Biochemist: Which surface does this minibinder cover on UPF0235 protein Asuc_1977 from Actinobacillus succinogenes?

The target is: MTAVEQTADGIRLRIMLQPKASKDAIIGLHDEELKISITAPPVDGAANAHLIKYLSKAFKVPKSAVQLEKGELNRHKQVFIPAPKIIPEAVRQLLDNP

The starting binder is: MTIVIPLNKRIKVYIVFPPSGNFIVSTYYEDIDEEDMGEEEEEERRRILRKYYPIAKYIKYLLSLQ

Structural biologist: It covers a lysine-rich patch. The binder's strands lie across target Val61, Pro62, Ser64 and Pro82, while its acidic loop meets target Lys53, Lys57, Lys63 and Lys85. All structures and binding changes here are computed, and none is confirmed by measurement.

Biochemist: What does D33R do in that loop?

Structural biologist: The mutant ranks far worse than the start. Binder Asp33 forms a salt bridge with target Lys57, whereas with Arg33 the binder cannot be placed reliably. A positive side chain is probably repelled by the lysines.

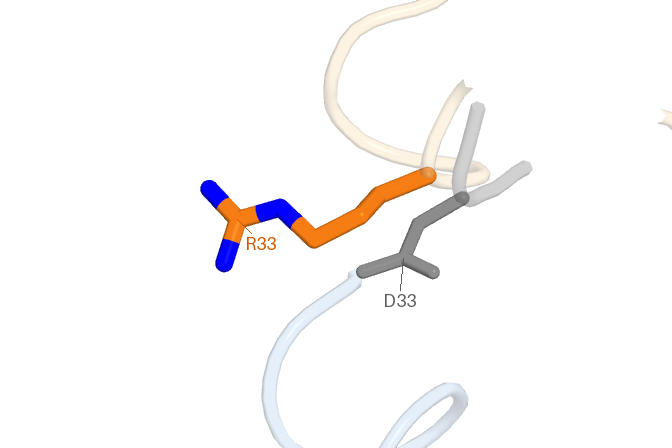
D33R, with the old binder laid onto the new pose, shows the old side chain in gray and the new in orange; target residues, blue in close-ups, are too distant to draw. Each close-up shows one of several predicted models, with close polar atoms joined by dashes; the text goes by what most predictions agree on, which may be fewer bonds.

Biochemist: And T2W, in the first strand?

Structural biologist: It is predicted to be very damaging. Binder Thr2 rests against target Pro82, and tryptophan leaves no convincing arrangement of the complex. Its large ring may not fit there.

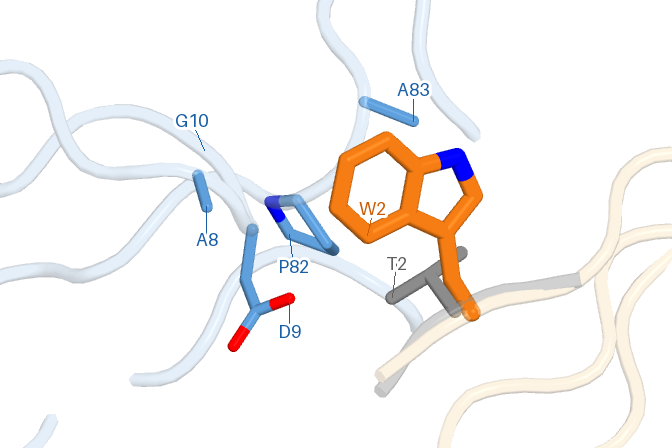
T2W is shown with target Ala8, Asp9, Gly10, Pro82 and Ala83.

Biochemist: How does D33E fare?

Structural biologist: It is inferior by the score. Binder Glu33 keeps the salt bridge to target Lys57 but no longer nestles against it, and binder Glu34 loses its hydrogen bond to the backbone of target Lys63. Length seems to matter here as well as charge.

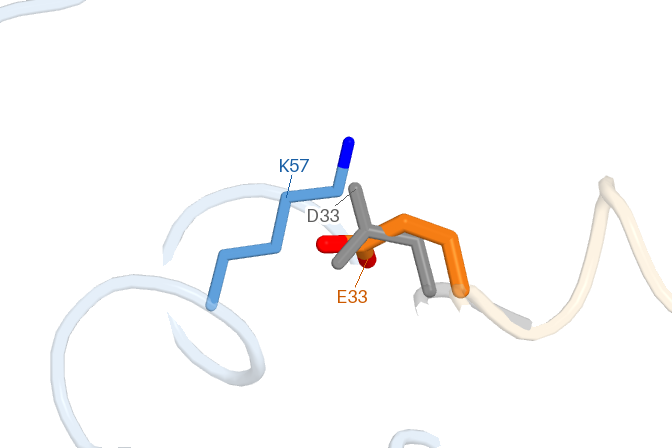
D33E appears beside target Lys57.

Biochemist: What about R45Q, in the helix?

Structural biologist: The swap is predicted to be tolerated, without benefit, so the start remains the incumbent. Neither side chain has a lasting contact with the target, though binder Val16 now touches target Ala65.

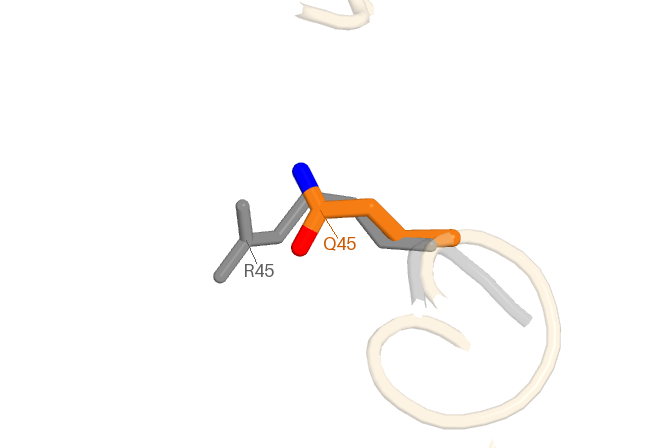
R45Q is shown with no target residue near enough to draw.

Biochemist: What happens with E34T, in the acidic loop?

Structural biologist: This mutant is expected to be a much weaker binder. Binder Glu34 lies against target Lys63, pairing with its charge and hydrogen-bonding to its backbone. With threonine, the binder's placement becomes uncertain, plausibly because a short, neutral side chain cannot supply that grip.

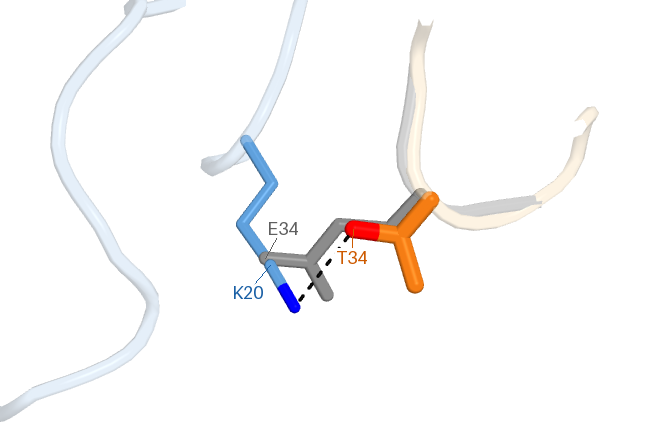
E34T is shown with target Lys20, the old binder laid onto the new pose.

Biochemist: And S26D, in the third strand?

Structural biologist: It ranks far better and becomes the incumbent. Like the serine, binder Asp26 touches target Pro62 and hydrogen-bonds to target Ser64, so the contacts alone don't explain the gain. A carboxylate may accept that hydrogen bond more effectively while complementing the positive surface.

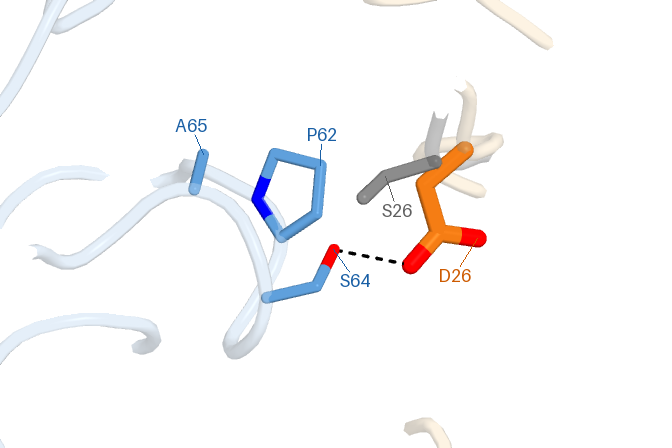
S26D appears with target Pro62, Ser64 and Ala65.

Biochemist: What does the loop swap P19L do on that background?

Structural biologist: The predicted effect is neutral, and the swap is not kept. Neither residue steadily engages the target. Binder Val16 shifts from target Pro82 to Ala65, while binder Met1 and Thr2 let go of target Asp9 and Ala83, respectively, at no apparent net cost.

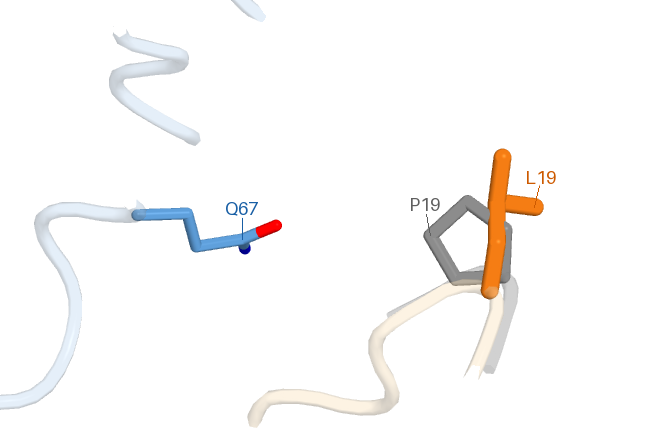
P19L is shown with target Gln67.

Biochemist: How about Y14I, in the second strand?

Structural biologist: The predicted effect is strongly negative. Binder Tyr14 covers target Val61 and Pro62, but isoleucine reaches only Pro62. Binder Glu34 also loses its hydrogen bond to target Lys63, and binder Glu35 its salt bridge to target Lys53. A branched side chain seems a poor substitute for a broad ring.

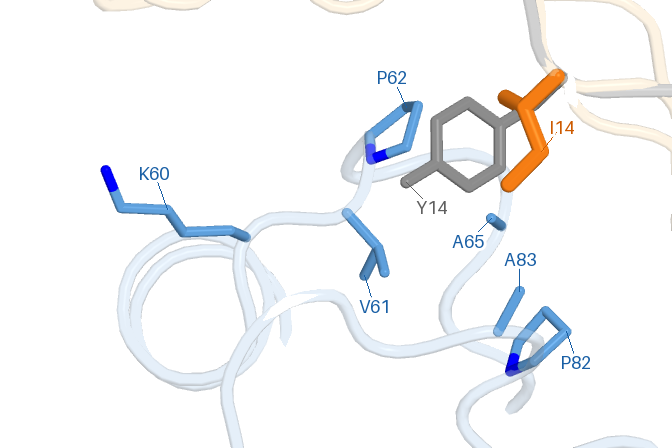
Y14I appears among target Lys60, Val61, Pro62, Ala65, Pro82 and Ala83.

Biochemist: And Y14F?

Structural biologist: This one is superior by the score and joins S26D in the incumbent. Binder Phe14 retains contact with target Val61 and Pro62, suggesting that this nonpolar patch suits a ring without a hydroxyl. Binder Glu35 again loses target Lys53, so that loss alone is unlikely to explain the isoleucine result.

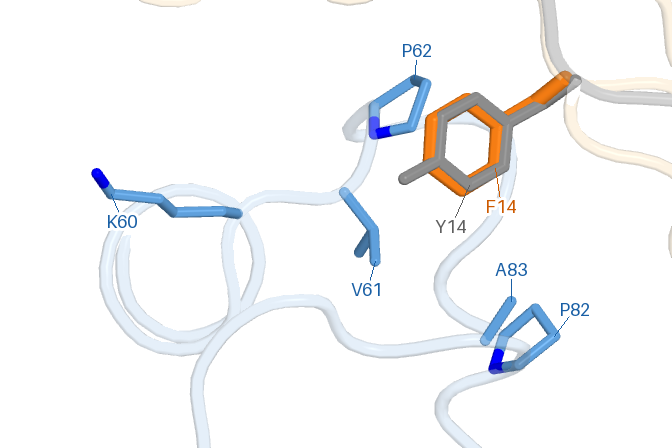
Y14F appears among target Lys60, Val61, Pro62, Pro82 and Ala83.

Biochemist: What comes of P18H, in the loop after that strand?

Structural biologist: It ranks about the same, so proline stays. Binder Pro18 only grazes target Gln67, whereas histidine leans on it and forms a hydrogen bond. That bond may do little more than replace bonds to water.

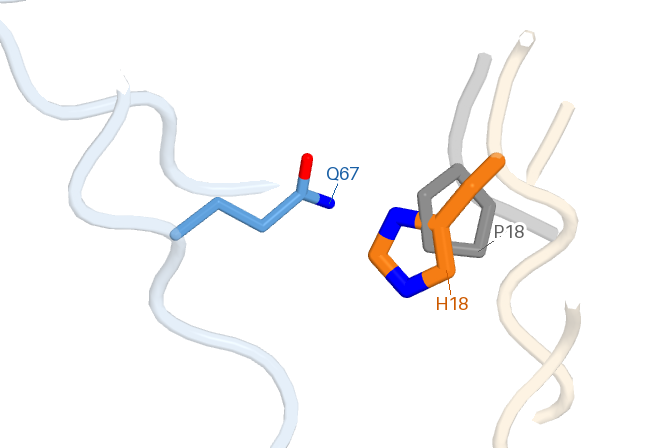
P18H is shown beside target Gln67.

Biochemist: And K12T, in the second strand?

Structural biologist: The swap is predicted to be advantageous and is carried forward. Binder Lys12 puts a positive charge near target Lys85, while Thr12 hydrogen-bonds to that lysine. Relief of repulsion and the new bond could both contribute.

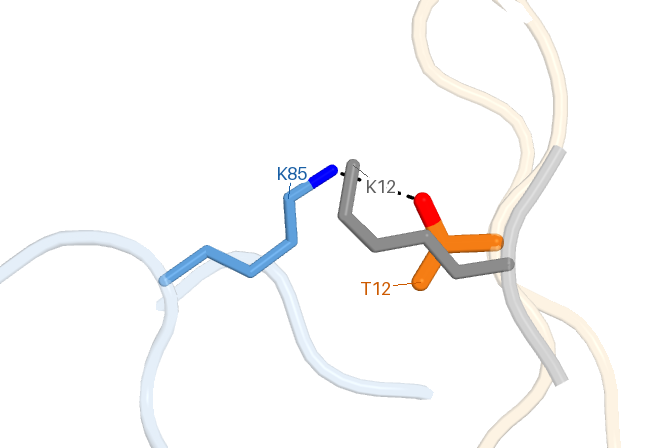
K12T is shown beside target Lys85.

Biochemist: With Thr12 in place, what does F14Y do?

Structural biologist: It ranks slightly worse, so the incumbent keeps phenylalanine. Binder Phe14 now contacts target Val61, Pro62, Ala83 and Lys85. Tyrosine adds hydrogen bonds to the backbones of target Lys60 and Ala83 but gives up packing against Ala83 and Lys85. Those bonds perhaps don't quite repay the lost packing and the cost of taking a hydroxyl out of water.

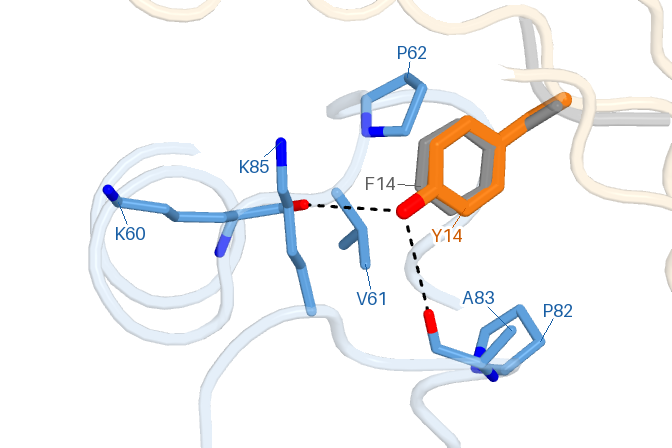
F14Y appears among target Lys60, Val61, Pro62, Pro82, Ala83 and Lys85.

Biochemist: What about T27Y, in the third strand?

Structural biologist: The mutant is far inferior by the score. Either residue merely brushes target Pro62, but the binder's acidic loop changes. Its Asp33 stops lying against target Lys57, and its Glu34 trades packing and a backbone hydrogen bond at target Lys63 for a salt bridge. The added bulk may disturb the loop indirectly.

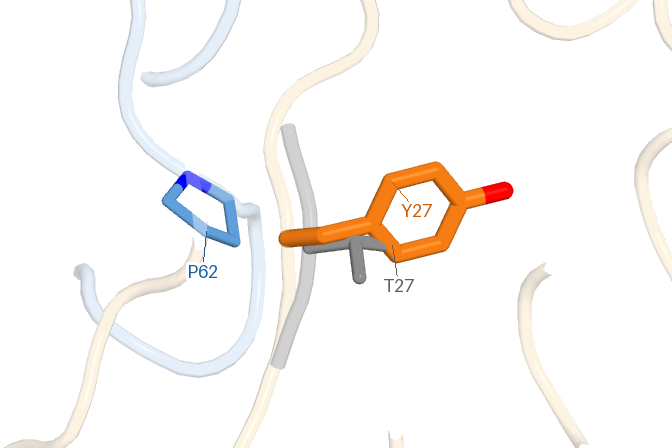
T27Y is shown with target Pro62.

Biochemist: And its neighbor, Y28W?

Structural biologist: It ranks level with the incumbent and is not adopted. Binder Trp28 keeps the tyrosine's contacts with target Lys60, Val61 and Pro62 and adds Ser56. Binder Thr2 gains a hydrogen bond to target Asp9, and binder Glu34 a salt bridge to target Lys63. The additions bring no clear predicted benefit, so either ring appears sufficient.

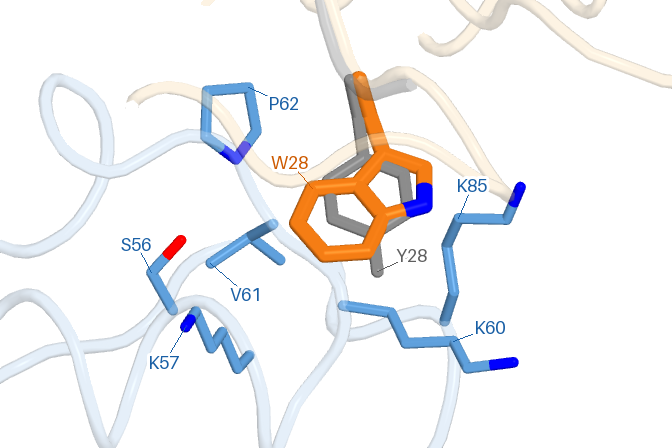
Y28W appears among target Ser56, Lys57, Lys60, Val61, Pro62 and Lys85.

Biochemist: Which design ranks best overall?

Structural biologist: K12T/Y14F/S26D, which ranks far better than the start and has a confidently predicted interface.

Its sequence is: MTIVIPLNKRITVFIVFPPSGNFIVDTYYEDIDEEDMGEEEEEERRRILRKYYPIAKYIKYLLSLQ

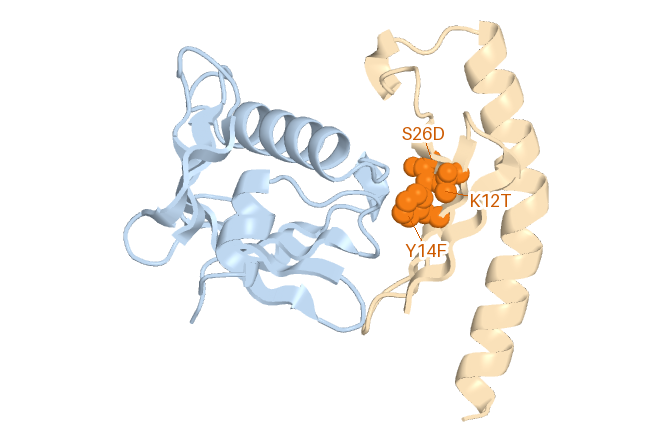
The whole final complex shows the target in pale blue and the binder in pale orange, with the K12T/Y14F/S26D side chains as orange spheres.

Biochemist: So what does this target want from a binder?

Structural biologist: The predictions favor aromatic rings over target Val61 and Pro62, with acidic and small polar side chains around them. On the binder, that means phenylalanine at position 14, tyrosine or tryptophan at 28, aspartate at 26 facing target Ser64, and threonine at 12 beside target Lys85. In the binder's loop, they favor the short Asp33 against target Lys57 and Glu34 reaching the backbone of target Lys63.

They disfavor positive charge at binder positions 12 and 33, a longer acid at 33, threonine at 34, isoleucine in place of the ring at 14, and bulky aromatics at 2 and 27.